# Minibinder variants against the putative acetyltransferase YhhY

The target was the putative acetyltransferase YhhY from Candidatus Lokiarchaeota.

Target sequence: MSKKIILKNGKEIYLRLIEKDDLEGIWSNFNEVVEEKIYLPVYTPVLNQWEKNSWYKDLIQINNFCIVAVDIKLSSPKKIVGQLTIEHTQWEAAKHVGILGIIVQKKYRNLGLGYFLIELGKEIAKERGKKKLILSTFDTNKQGIKLYKKCGFKIVGTYEKQYFINGNYVNEILMENRL

Starting binder: SRAEQIARALKKQRKILKEMAENPEATLDEGIDLVLGMAKRILNEEEYKEYESLIKKNARSFEEISEISEKFYTR

Predicted structure:
Amino acid sequence: MSKKIILKNGKEIYLRLIEKDDLEGIWSNFNEVVEEKIYLPVYTPVLNQWEKNSWYKDLIQINNFCIVAVDIKLSSPKKIVGQLTIEHTQWEAAKHVGILGIIVQKKYRNLGLGYFLIELGKEIAKERGKKKLILSTFDTNKQGIKLYKKCGFKIVGTYEKQYFINGNYVNEILMENRL
Amino acid sequence: SRAEQIARALKKQRKILKEMAENPEATLDEGIDLVLGMAKRILNEEEYKEYESLIKKNARSFEEISEISEKFYTR
């Protein structure tokens, strides 16, 4: 499945499920966001190829999925400009719950891409038997929280001072969306 | 918690090291790189230098990497 969207700045983006060749682009985007030291509770990038391949192997073998956002005017690995993952929980009792992760490359933020990624992710999650999505985010991620609310997520709790990053304690905001 | 983070990391690296041991193209250096990268996300600088030294000086197989890691984290 491939879906074309047009961002607010006129850029044409294609949304599709991940393929093996996207792996370097996915991790390049993840590592760039890690280095911003603003959005993720990870201090150092993921660089080991066996770790990256293991993640992809697990994705294919279990009922997880990843949507990639492709700017076809760019070449690999730079053409992957955003991604969304839905992962199952470890508990059989919670197999109907999906954990949402989203990364949008800095240059493509605030152009509507996150909204399209989440809405397509919700559609596919429903097809795969999910009844609810959950996520967490830093309280300082005001734009992310606004986006999640627009997509139907509601705040259900806060862990105070949950992470220490870039010299500051940040709260973890917990959100859910009943599909 | 740090204990849950450690347990999760050990479970993940054990799985990958087992896969590497079954793959003739996997190298010992790649296994060392894996566990050092994961340790850097968990350990402080002083602990990391000790761990790095133990791994690099003593590990001669993927199984030894795993054994040294498990022993280090559970001491």

All structures and effects on binding here are a model's predictions, not measurements.

## The binder's first two helices and connecting loop

In a word, the prediction for K15Y/A26K was worse, and far worse than the starting binder. Binder K15, in helix 1, had formed a salt bridge with target D58, and loop residue A26 had rested against target W50. The variant had no reliable bound position. Losing the charge pair or crowding the tryptophan with lysine could each have been responsible.

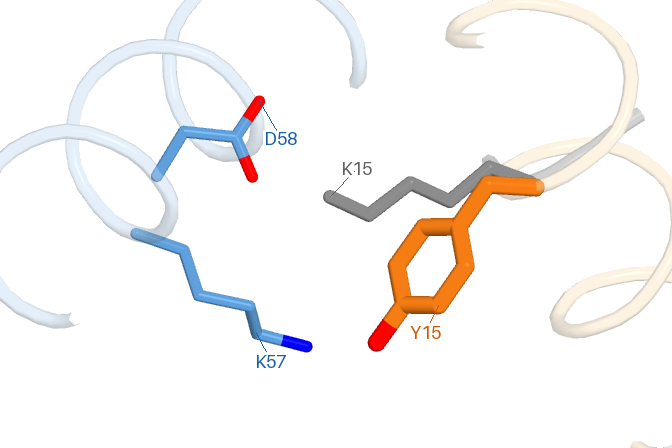
K15Y beside target K57 and D58, with the old side chain gray, the new one orange and target residues blue. Only one of the repeated predictions is pictured each time, with dashes for its possible hydrogen bonds; the text follows the consensus of the predictions, so the two can differ.

R41Y was examined next, and it enhanced predicted binding. In binder helix 2, arginine had paired with target E51, whereas tyrosine lay against target loop residues T44 and P45. The binder's hydrogen bonds to target N48 disappeared, and binder E19 gained one to target S54, despite nearing the like charge of target D58. A ring against threonine and proline apparently outweighed the losses. This variant became the running best.

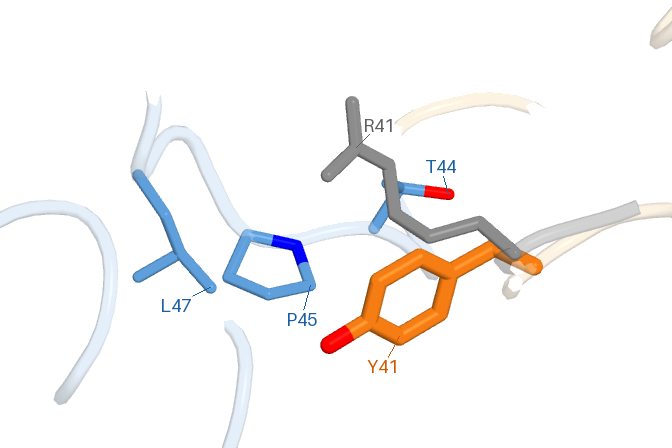
R41Y near target T44, P45 and L47, with the old binder laid onto the new pose.

K12N/K15L/M20R amounted to a large predicted setback. These helix 1 swaps removed the lysines that paired with target E51 and D58 and put a charge where methionine had touched target W50. No dependable complex emerged, and the three effects could not be separated.

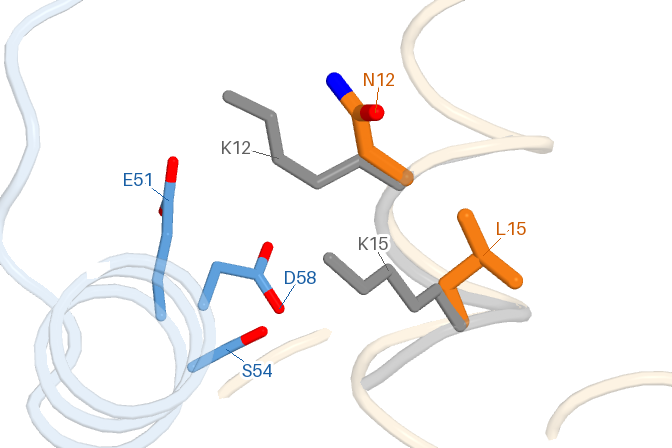
K15L and K12N near target E51, S54 and D58, with the variant laid onto the earlier pose.

The short verdict on M20V/E30W/Y41F was a far worse prediction. Binder M20 and E30 had both contacted target W50, E30 also through a hydrogen bond, and the model could no longer place the binder with confidence. A shorter valine and a bulky tryptophan may have spoiled the fit around that ring, though Y41 also lost its hydroxyl.

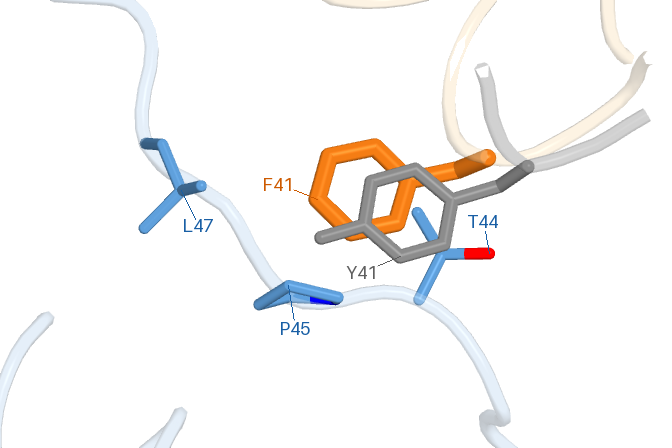
Y41F near target T44, P45 and L47, with the variant laid onto the earlier pose.

When K15V/L34H was tested, predicted binding fell sharply. Valine could not keep binder K15's salt bridge to target D58, and a polar ring replaced the helix 2 leucine that had rested on target N48. Either change might explain why no convincing pose remained.

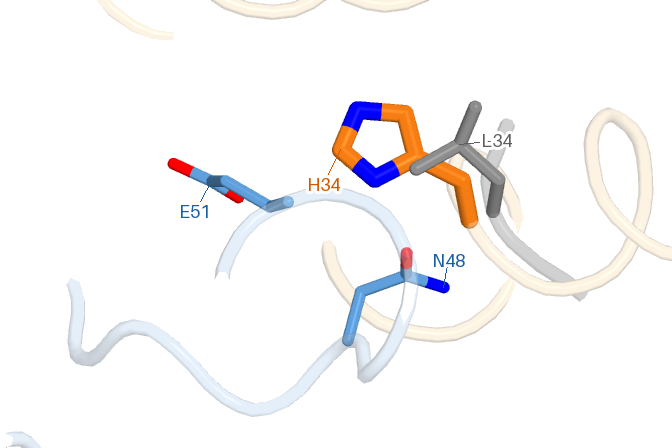
L34H beside target N48 and E51.

## Facing the target's loop and W50

A7W/Y41R came out as a predicted setback. The new tryptophan in binder helix 1 only grazed target Q90. Arginine regained its salt bridge with target E51, but the packing on target T44 and P45 went, as did binder E19's hydrogen bond to target S54. This largely reversed R41Y, making position 41 the likelier cause.

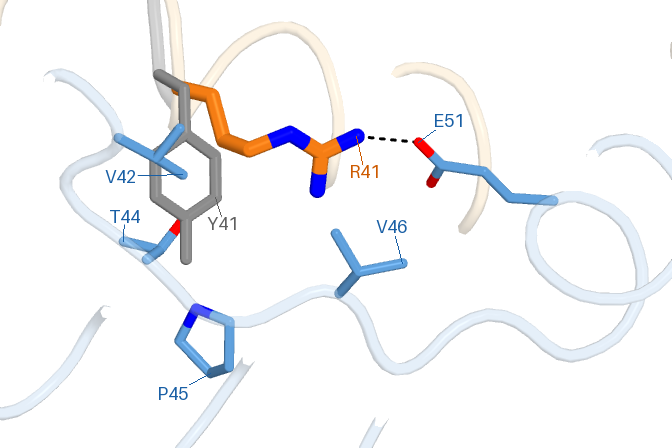
Y41R near target T44, P45 and E51, with the old binder laid onto the new pose.

For E30I, the one-word prediction was worse, by a wide margin. Binder E30 had both lain against target W50 and hydrogen-bonded to it, while isoleucine left no trustworthy pose. Being greasy was evidently not enough beside this ring. A short side chain branched near the backbone may have lacked the reach or flexibility to fit.

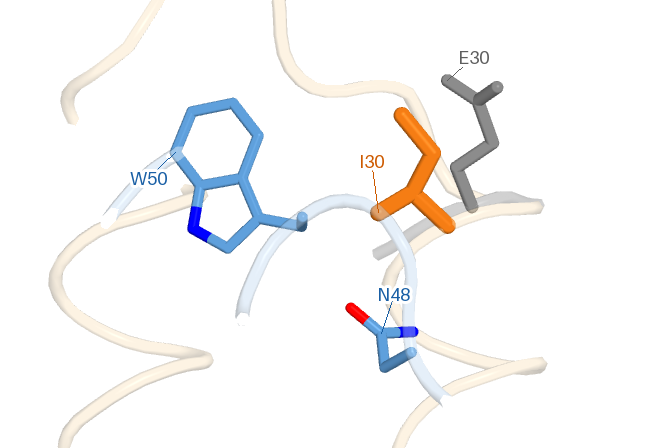
E30I beside target N48 and W50.

With Q5E/A9Q, predicted binding was enhanced. Neither position, early in binder helix 1, had touched the target steadily, and both now brushed target T44. Polar side chains suit a threonine's hydroxyl, but such faint contacts did not fully explain the gain. Both swaps entered the running best.

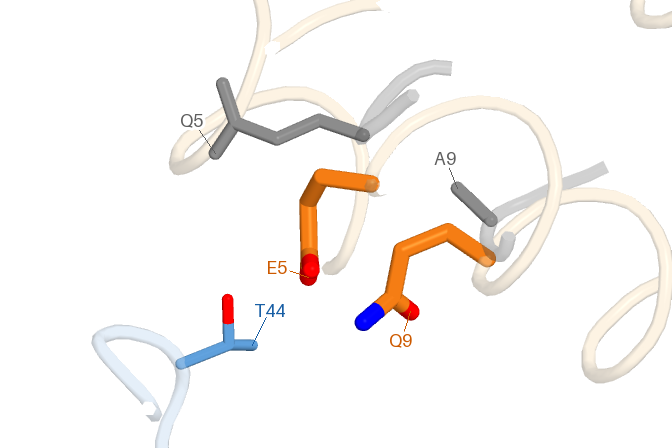
Q5E and A9Q beside target T44.

E5Q/N23G, in summary, was a predicted setback. Binder position 5 lost its light touch on target T44, and glycine removed loop residue N23's contact with target W50. Binder E30 also came off W50, and new contacts between binder Y41 and target E51 apparently did not compensate. Uncovering the tryptophan was a plausible cause, though neither swap was tested alone.

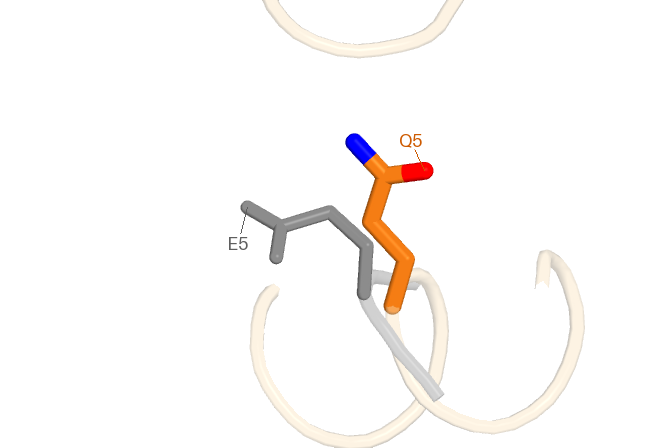
E5Q, with the old binder laid onto the new pose and no target residue close enough to draw.

## Around the target's S54, D58 and T44

Put in a word, K15R/E19R/Y41F was predicted to be worse. Binder R15 kept the salt bridge to target D58 but lacked lysine's hydrogen bond to target S54. Binder R19 turned a repulsion with D58 into a salt bridge and hydrogen-bonded to target S54 and Q61, yet sat close to the positive target K57. Phenylalanine preserved the packing on target T44 and P45, while binder I16 slipped off S54. The added polar contacts may have been offset by the new repulsion and lost packing.

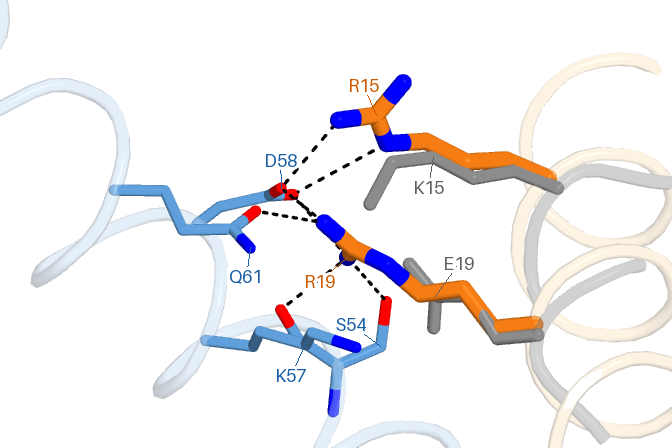
E19R and K15R among target S54, K57, D58 and Q61.

Testing A3G/E4Y/Y41R showed diminished predicted binding. Binder positions 3 and 4 made no steady target contact before or after. Arginine again traded target T44 and P45 for target E51, and the binder's hydrogen bonds to target N48 returned. The result fitted a preference for tyrosine at 41, although glycine could also have loosened helix 1.

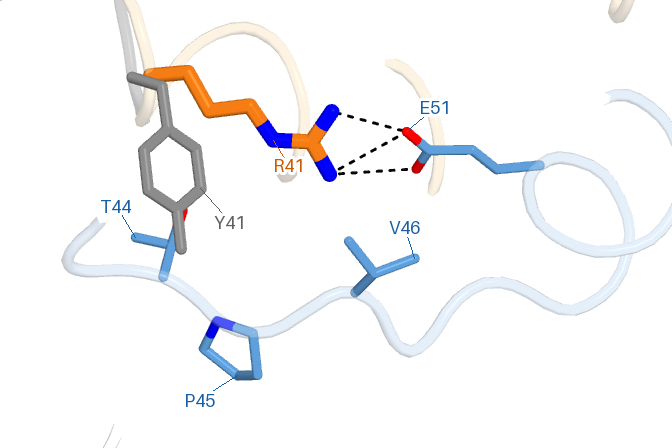
Y41R near target T44, P45 and E51, with the old binder laid onto the new pose.

Q13M/R14K/I42L added up to a predicted improvement and became the running best. Binder positions 13 and 14 stayed clear of the target. L42, in helix 2, made a glancing contact with target T44, and binder Q9 now packed against that threonine too. A snugger fit at the loop may have helped, but no single swap could be credited.

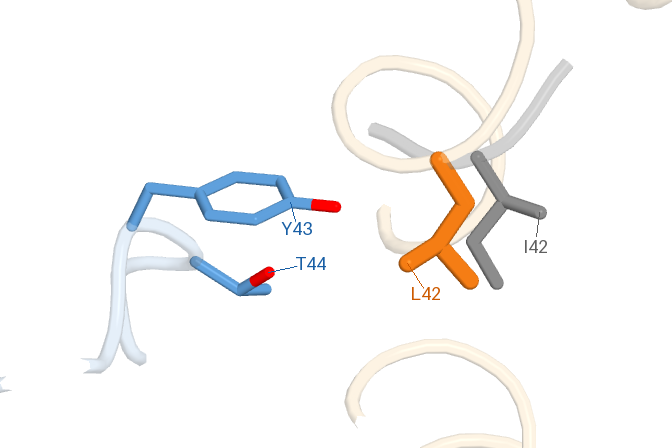
I42L beside target Y43 and T44.

## Helix 2 opposite the target's W50 and N48

The prediction for R2G/E30M was, in a word, better. Binder position 2 skimmed target Y43 before and after. Methionine gave up glutamate's hydrogen bond to target W50 but kept the packing, so that bond appeared dispensable. Glutamate and methionine are both flexible and unbranched near the backbone, which may explain why they fitted where isoleucine had not.

Meanwhile, binder E5 gained packing on target T44 and a hydrogen bond to its backbone, and binder Q9 also hydrogen-bonded to T44. The gain could have come from either site, and both swaps were carried forward.

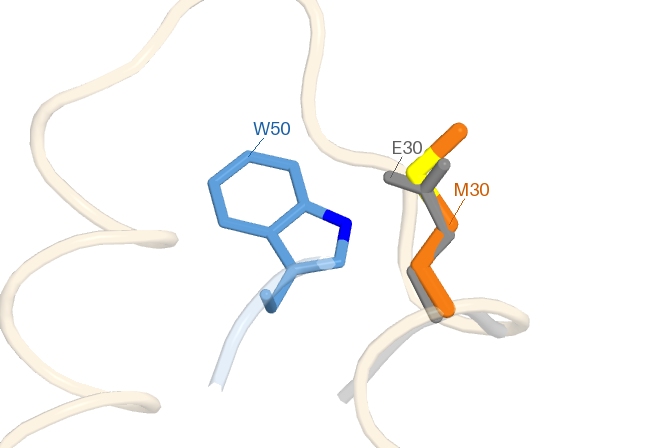
E30M beside target W50.

D33E left predicted binding essentially unaffected. Both acids only brushed target N48, so the extra length seemed to offer little. Binder E5's packing on target T44 and Q9's hydrogen bond to it dropped out without evident cost. The running best kept D33.

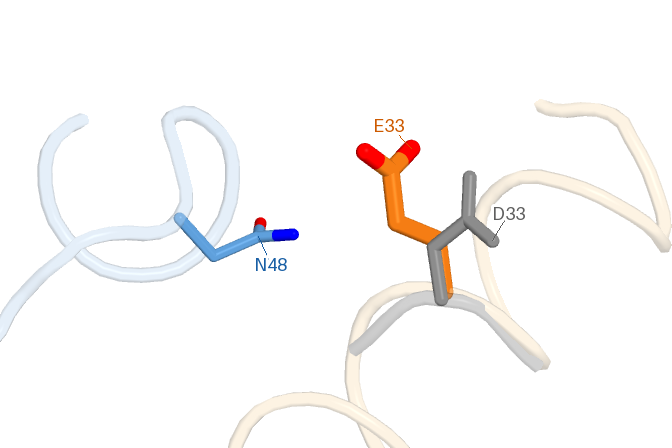
D33E beside target N48.

L34K proved a large predicted setback. Binder L34 had packed against target N48, and with lysine no credible complex formed, even with the acidic target E51 nearby. Together with the variant carrying histidine here, this suggested that the site favored a nonpolar side chain.

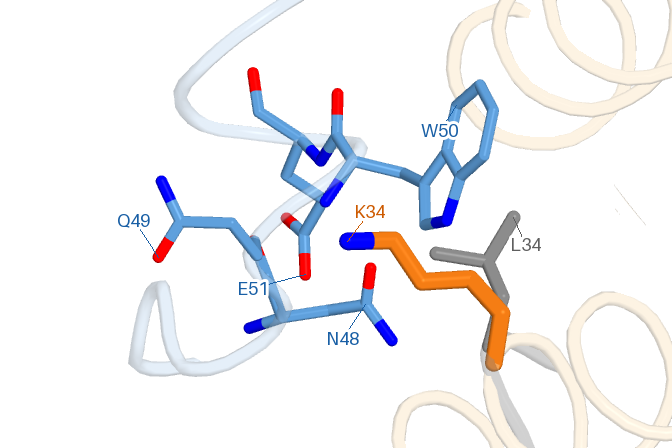
L34K near target N48, W50 and E51, with the variant laid onto the earlier pose.

## The resulting binder

The overall best design carried R2G/Q5E/A9Q/Q13M/R14K/E30M/R41Y/I42L. Its predicted binding was far better than the start's, with a confidently modelled interface.

Final binder: SGAEEIARQLKKMKKILKEMAENPEATLDMGIDLVLGMAKYLLNEEEYKEYESLIKKNARSFEEISEISEKFYTR

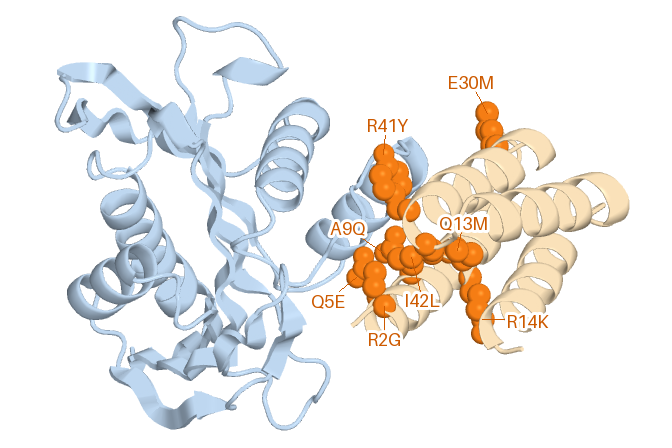
The whole final complex, with the target pale blue, the binder pale orange and side chains that differ from the start as orange spheres.

## What the target wants

The predictions favored surrounding target W50 with binder I16, M20, N23, A26 and M30, a mostly nonpolar set. Position 30 seemed to need a long, flexible side chain, and position 34 a nonpolar one such as leucine against target N48.

Along the target's helix, they favored binder K12 and K15 opposite target E51 and D58, with M38 also packing on E51. Every variant that removed K15's charge fared far worse, though each carried other swaps. Binder E19 hydrogen-bonded to target S54, and its nearness to D58 was tolerated.

At the target's loop, the best-supported choice was tyrosine at binder position 41, lying against target T44, P45 and L47. Binder E5 and Q9 supplied hydrogen bonds to T44, and L42 added packing.

The predictions argued against isoleucine at binder position 30, lysine at 34 and arginine at 41. Less certainly, they disfavored removing the charges at 12 and 15, or shrinking or crowding the side chains around target W50. Extra salt bridges and hydrogen bonds were no guarantee of stronger predicted binding when packing was lost with them.